How does an antibody grip a surface where oily methionine, tryptophan and phenylalanine side chains lie among lysines and acids? Covering the oily groups is favorable, but charged neighbors that lose their water need new partners. That is the problem posed by the DinI-like protein Z3305/ECs2939 of prophage CP-933V in Escherichia coli O157:H7. Every structure and binding verdict here comes from computation, not experiment.

The target sequence: MRVEICIAKEKITKMPNGAVDALKEELTRRISKRYDDVEVIVKATSNDGLSVTRTADKDSAKTFVQETLKDTWESADEWFVR

The starting antibody Fv: VH: QVQLVQSGAEVKKPGSSVKVSCKASGYTFTNYLMHWVRQAPGQGLEWMGEINPENGNTDYNQRFKGRVTITADESTSTAYMELSSLRSEDTAVYYCARHYNPMRFYPGIWGQGTLVTVSS VL: DIVMTQTPLSLSVTPGQPASISCRSSQSLQKSPFFRHLHWYLQKPGQSPQLLIYEISKRASGVPDRFSGSGSGTDFTLKISRVEAEDVGVYYCMQDLQLPYTFGQGTKLEIK

Here is the predicted structure of the unmutated complex.
């Protein structure tokens, strides 16, 4: 499974150093509870976006990834500790 | 027990400057942007600007650009807002406010406020 | 600047009755598949503002479930299912889609 997360550049510049890498790691951990061979990619782009590929059940996987992403954003103060 | 503790009330004359401090505790200071918001007596909330304490980058409401300077001192976990060329219309309570979390960039935790009175 | 317009500007409510506050933005706040850019704050008498509802519909920590938020595009609503005495204060909507961040004018809630 490949998960590609596009975050608008103006939001990326507001994130603390190491937050992008920590986000990739935390999402990989959470998604791997349900899917094998998970690759999470985070890109700085002009617009926010989400893509889920390299999976047999794209609709269920995309729904799960969207919910996981939302929960991960909302809990960043719990897992992003420096 | 995240806390933002601001400096005390000030009385200023027109044309002078004021510098309000906001000391943070209970969290990693550099993980969160700090906002400044003001409230004139009996009025609503007005966003003044924000700072990233890690790198010192600021964004200002252009209404205040040229008069407002926001800074942060990592070593003391303290943010500052300086407003210059004060007018009577700048009489307000000034708040610092931290991000809700590292990935959510809107005010979440607020300081107690600092009353700045500008009178001749 | 995005203008945030609240209605009504004042409410007087009997305890136990519902309350509803509208917030309209001068342009759509819907630009992200996952970020939501509309938030609600409560300022109780003599206190600092506090985050009440974030990202349209999410309750901040410690906020009772009688508070709910909804909406999309330019039209947003805060609802209180049963108003209690501790709910008095001024309610503000706020957008963080683009700089400068802007608040609504506020809605004062009082008990009858």

Binder residues carry H: for the heavy chain or L: for the light chain, and unprefixed residues belong to the target. Numbering runs sequentially along each chain, not by an antibody scheme. Each design modifies the current lead, initially the starting Fv.

What happens with H:p.Leu33Phe in CDR-H1 and H:p.Met103Pro in CDR-H3? The design comes out far behind in the prediction, with no reliable placement on the target. H:Leu33 rests against Lys14 in the lead, while H:Met103 nestles among Met15, Ala19, Trp73, Ala76 and Trp79. Proline probably reaches too little of that hydrophobic pocket, though the phenylalanine may also matter.

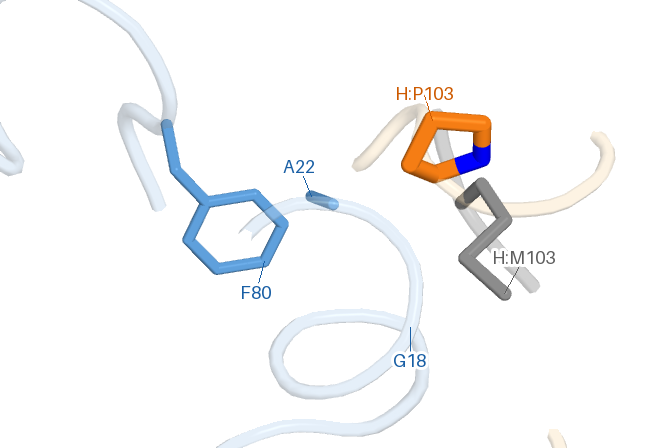
H:p.Met103Pro near Gly18, Ala22 and Phe80, with the old binder overlaid on the new pose, the old side chain gray, the new one orange and target residues blue. The close-ups each come from a single predicted structure, whose polar contacts are dashed; the description keeps to bonds found in a majority of the models.

How does the lead take H:p.Asn31Asp, H:p.Met103Gly and, in CDR-L1, L:p.Ser32Thr? The prediction puts this design far behind and cannot position it confidently. Glycine leaves no side chain for the pocket, a plausible cost. Hydrogen bonds from H:Asn31 to Arg82 and L:Ser32 to Asp48 are also at stake.

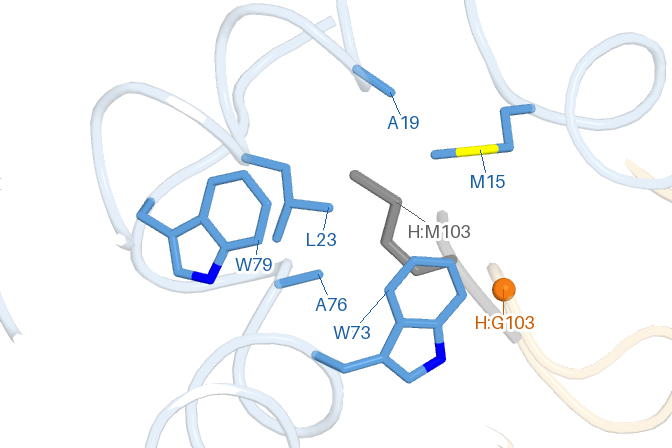
H:p.Met103Gly among Met15, Trp73, Ala76 and Trp79.

What about H:p.Met103Leu with L:p.His37Tyr? This pair comes out slightly ahead in the prediction and becomes the current lead. Leucine keeps the pocket contacts except Ala19, and its backbone hydrogen-bonds to Trp73. In CDR-L1, the longer tyrosine hydrogen-bonds to Lys11, which histidine only grazes. Either swap could supply the gain.

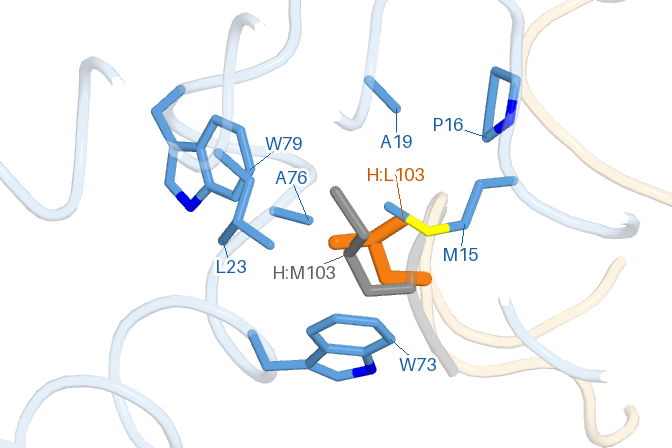
H:p.Met103Leu with Met15, Ala19, Trp73 and Trp79.

Where do H:p.Asn31Asp and the CDR-L3 swap L:p.Tyr101Val leave the design? It comes out behind in the prediction. Aspartate turns the hydrogen bond with Arg82 into a salt bridge, but neighboring H:Thr30 loses its backbone bond to that arginine. Valine, lacking a hydroxyl, gives up tyrosine's hydrogen bond to Lys14. The new charge pair apparently does not cover these losses.

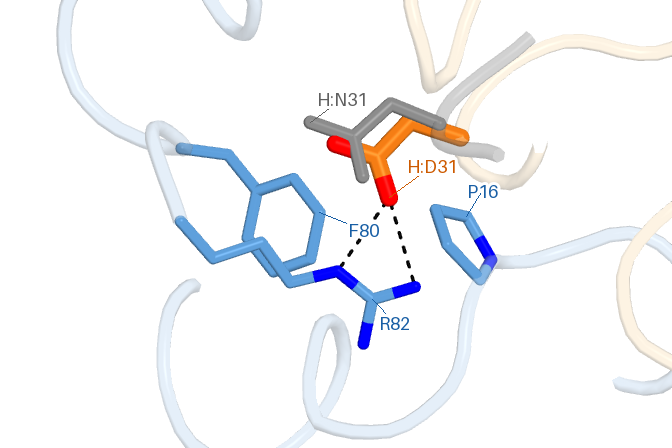
H:p.Asn31Asp beside Pro16, Phe80 and Arg82.

How does CDR-H3 respond to H:p.Asn101Gly, H:p.Leu103Gly and H:p.Arg104Tyr? The design falls far behind in the prediction, without a trustworthy bound structure. In the lead, H:Asn101 bonds to the Glu74 backbone, H:Leu103 occupies the pocket, and H:Arg104 lies against Trp73 and Glu74. The glycines likely both remove contact and loosen the loop.

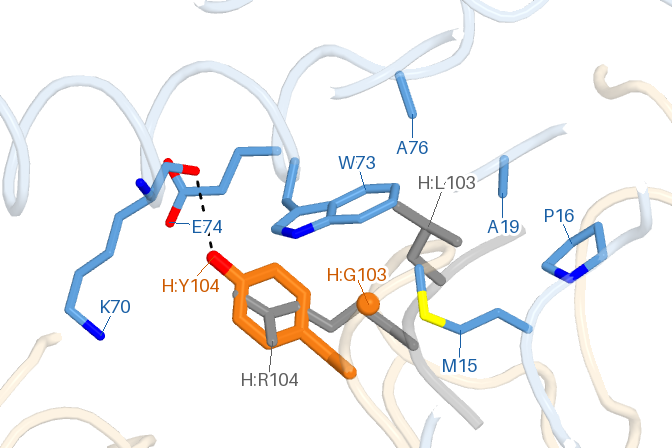
H:p.Leu103Gly and H:p.Arg104Tyr near Met15, Trp73 and Glu74.

What follows from H:p.Glu54Tyr in CDR-H2 plus L:p.Tyr37Ile? In the prediction, they come out far behind. H:Tyr54 still touches and hydrogen-bonds to Asn17, but lacks glutamate's bond to that residue's backbone and its salt bridge with Arg82. Isoleucine drops the hydrogen bond to Lys11. Polar links vanish on both chains, and the contacts cannot say which loss matters.

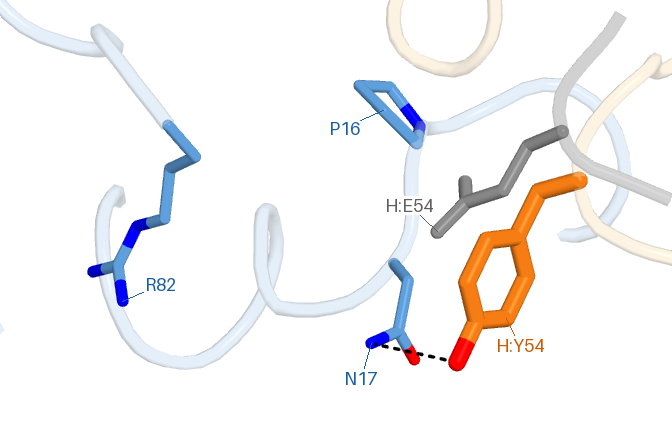
H:p.Glu54Tyr next to Pro16, Asn17 and Arg82.

How do H:p.Leu33Tyr, L:p.Lys31Glu and L:p.Arg36Lys fare together? They come out behind in the prediction. Tyrosine leans on Lys14 as leucine does, and neither new CDR-L1 residue holds a lasting contact. L:Arg36's unfavorable closeness to the positive Lys70 goes, but so do H:Phe105's contact with Met15 and L:Pro33's backbone bond to Gln66. The cost may therefore be indirect.

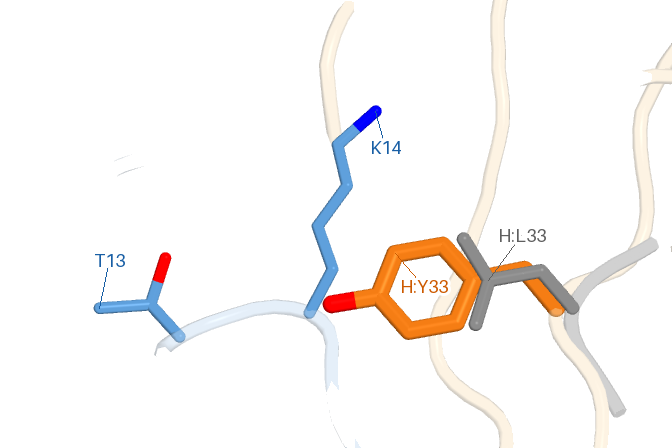
H:p.Leu33Tyr beside Thr13 and Lys14.

What if H:p.Leu103Pro accompanies H:p.Arg104Tyr? This design comes out far behind, and the prediction settles on no dependable arrangement. Both original residues touch Trp73. Proline shortens the reach into the pocket and constrains the backbone, which could unseat this stretch of loop, although tyrosine's share is unknown.

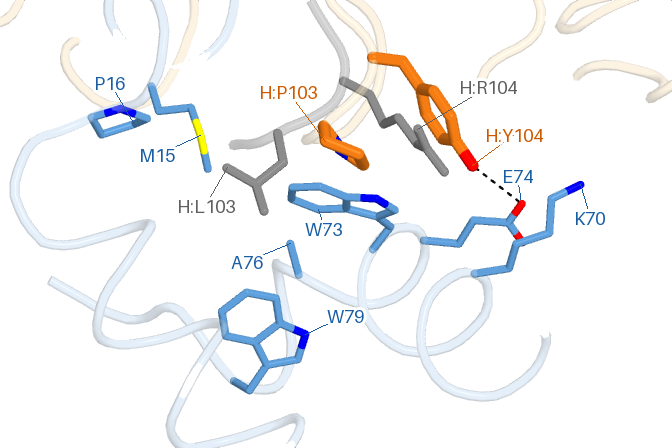
H:p.Leu103Pro and H:p.Arg104Tyr with Met15, Trp73, Glu74 and Trp79.

Which way do H:p.Leu33Asp and L:p.Phe35Trp move the design? They put it behind in the prediction. Tryptophan retains phenylalanine's contacts with Lys11, Asp48 and Trp73, reaches Leu69 and hydrogen-bonds to Asp48. However, aspartate only brushes Lys14 despite their opposite charges, and L:Tyr37 loses its bond to Lys11. Local gains seem outweighed by losses elsewhere.

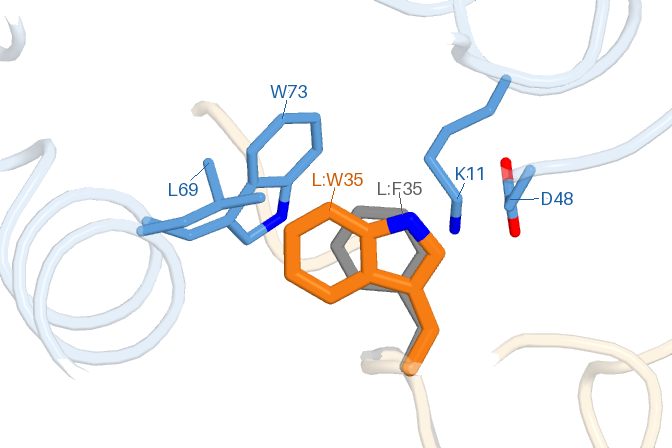
L:p.Phe35Trp among Lys11, Asp48, Leu69 and Trp73.

What comes of H:p.Leu103Trp with H:p.Phe105Thr? The pair lands far behind in the prediction, leaving the binder's position uncertain. Tryptophan may be too bulky for a pocket that accepts leucine and methionine. Small, polar threonine is also unlikely to cover Lys11, Lys14 and Met15 as the phenylalanine ring does.

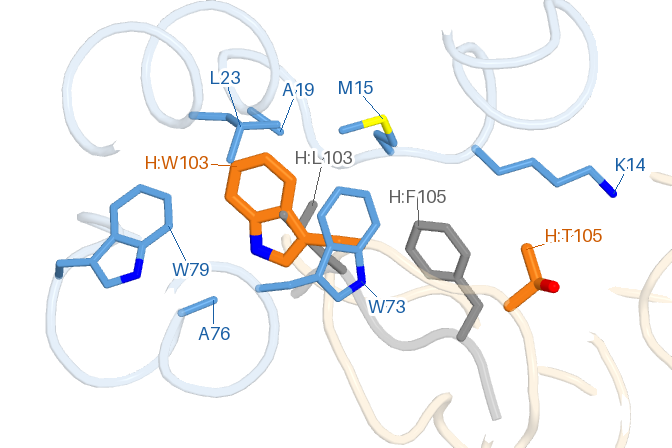
H:p.Leu103Trp and H:p.Phe105Thr near Lys14, Met15, Trp73 and Trp79.

How about H:p.Pro102Phe, H:p.Leu103Pro and, in CDR-L2, L:p.Lys58Arg? The combination comes out far behind in the prediction. The binder shifts, with H:Phe102 reaching Pro16 and Ala19 but leaving Asp77, and H:Pro103 missing Met15 and Trp79. Arginine preserves the salt bridge to Glu74, so the altered CDR-H3 is the likelier cause.

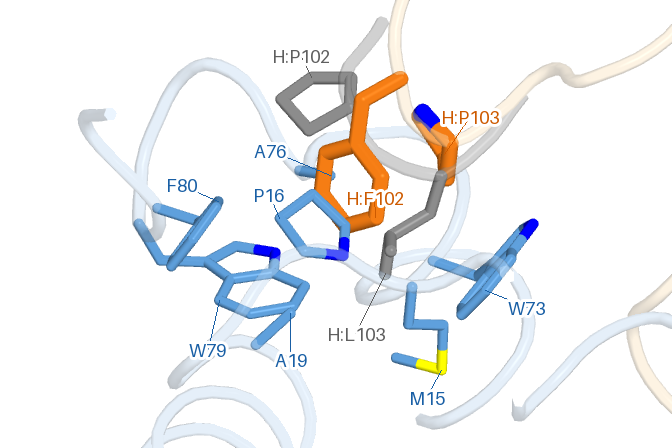
H:p.Pro102Phe and H:p.Leu103Pro with Pro16, Ala19, Trp73, Ala76 and Phe80.

What is the effect of H:p.Asn101Gly, L:p.Tyr37Leu and L:p.Tyr101Ile? The prediction places this design far behind. Glycine loses the bond to the Glu74 backbone and scarcely meets Asp77, while the aliphatic replacements abandon the tyrosines' bonds to Lys11 and Lys14. Together, these losses suggest that the pocket's surroundings need polar partners.

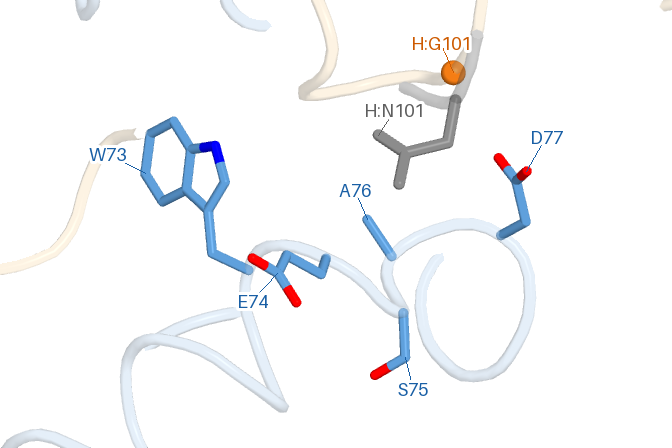
H:p.Asn101Gly alongside Trp73, Glu74 and Asp77.

Where does a design with L:p.Ser32His, L:p.Pro33Tyr and L:p.Lys58Arg stand? It comes out behind in the prediction. Histidine touches Ala8 and Asp48 without serine's hydrogen bond. Tyrosine engages Gln66 but gives up proline's contact with Asp48, while arginine keeps the Glu74 bridge. A looser hold on Asp48, plus the loss of L:Tyr37's bond to Lys11, may explain the result.

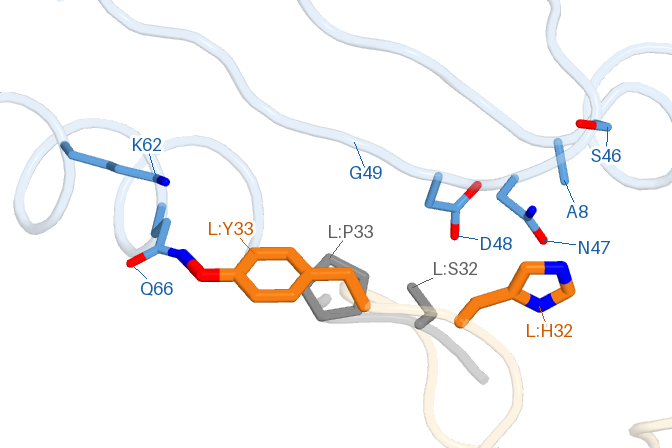
L:p.Pro33Tyr and L:p.Ser32His near Ala8, Asp48 and Gln66.

What do L:p.Phe35Tyr and L:p.Lys58Asn bring? This design comes out ahead in the prediction and takes over as the current lead. Tyrosine stays against Lys11 and Trp73 but leaves Asp48, and asparagine surrenders the Glu74 salt bridge, so the direct contacts do not explain the gain. Resettling of other rings might, as H:Phe105 and L:Phe34 now meet Trp73 and L:Tyr37 presses against Lys11.

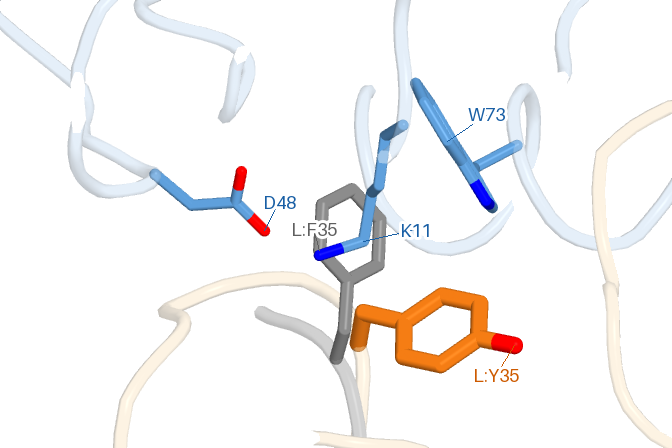
L:p.Phe35Tyr with Lys11, Asp48 and Trp73.

How does this lead respond to H:p.Leu33Tyr, H:p.Tyr100His and L:p.Arg36Lys? The result is behind in the prediction. H:Tyr33 keeps the Lys14 contact and adds a bond to the Thr13 backbone, L:Lys36 avoids Lys70, and neither residue at H:100 steadily engages the target. H:Phe105 does lose Trp73, but the contacts offer no clear explanation.

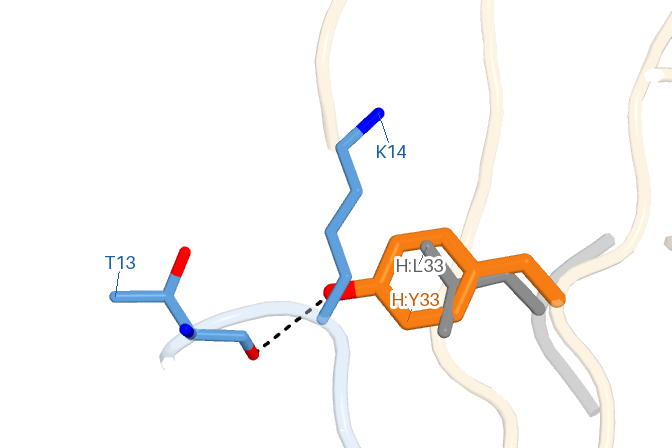
H:p.Leu33Tyr shown with Thr13 and Lys14.

What happens with H:p.Glu54His, L:p.Pro33Phe and L:p.Arg36Gln? They come out slightly ahead in the prediction, giving a new current lead. Phenylalanine extends proline's packing on Asp48 and Gly49 to Leu50, Gln66 and Leu69, and glutamine removes a positive charge near Lys70. Histidine still touches Asn17 but forfeits the hydrogen bonds and the Arg82 bridge. Elsewhere, L:Lys31 gains a salt bridge to Glu10 while H:Glu50 loses one to Lys14. Broader packing and less repulsion may narrowly outweigh the losses.

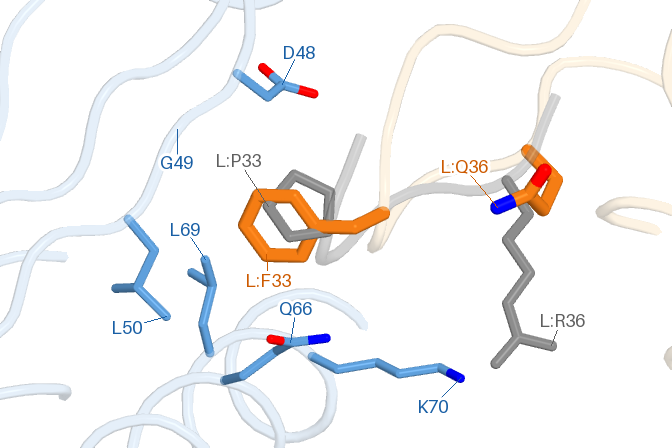
L:p.Pro33Phe and L:p.Arg36Gln near Asp48, Leu50, Gln66, Leu69 and Lys70.

This design is the best overall, far ahead of the start in the prediction and with a confidently modelled interface. It carries H:p.Glu54His, H:p.Met103Leu, L:p.Pro33Phe, L:p.Phe35Tyr, L:p.Arg36Gln, L:p.His37Tyr and L:p.Lys58Asn.

Its sequence: VH: QVQLVQSGAEVKKPGSSVKVSCKASGYTFTNYLMHWVRQAPGQGLEWMGEINPHNGNTDYNQRFKGRVTITADESTSTAYMELSSLRSEDTAVYYCARHYNPLRFYPGIWGQGTLVTVSS VL: DIVMTQTPLSLSVTPGQPASISCRSSQSLQKSFFYQYLHWYLQKPGQSPQLLIYEISNRASGVPDRFSGSGSGTDFTLKISRVEAEDVGVYYCMQDLQLPYTFGQGTKLEIK

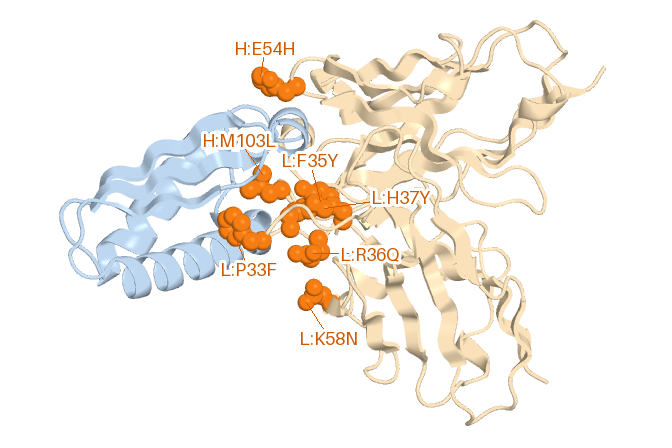
The whole final complex, with the target pale blue, the binder pale orange and side chains that differ from the start as orange spheres.

Because every design combines swaps, preferences at single positions remain inferences. At the center, the predictions favor a medium-sized hydrophobic side chain, leucine or methionine, at H:103 against Met15, Trp73, Ala76 and Trp79, flanked by H:Pro102 and H:Phe105. Nearby, they favor aromatic rings at L:33 through L:35, covering Lys11, Asp48, Leu69 and Trp73. Around this packing they favor hydrogen-bonding partners: tyrosines at L:37 and L:101 for Lys11 and Lys14, serine at L:32 for Asp48, and asparagine at H:101 for the Glu74 backbone.

The predictions argue against glycine, proline or tryptophan at H:103, aliphatic replacements for those two tyrosines, and aromatic or acidic replacements for H:Leu33. Salt bridges from H:54 and L:58 appear dispensable when the pocket stays filled and the surrounding rings sit snugly against the target.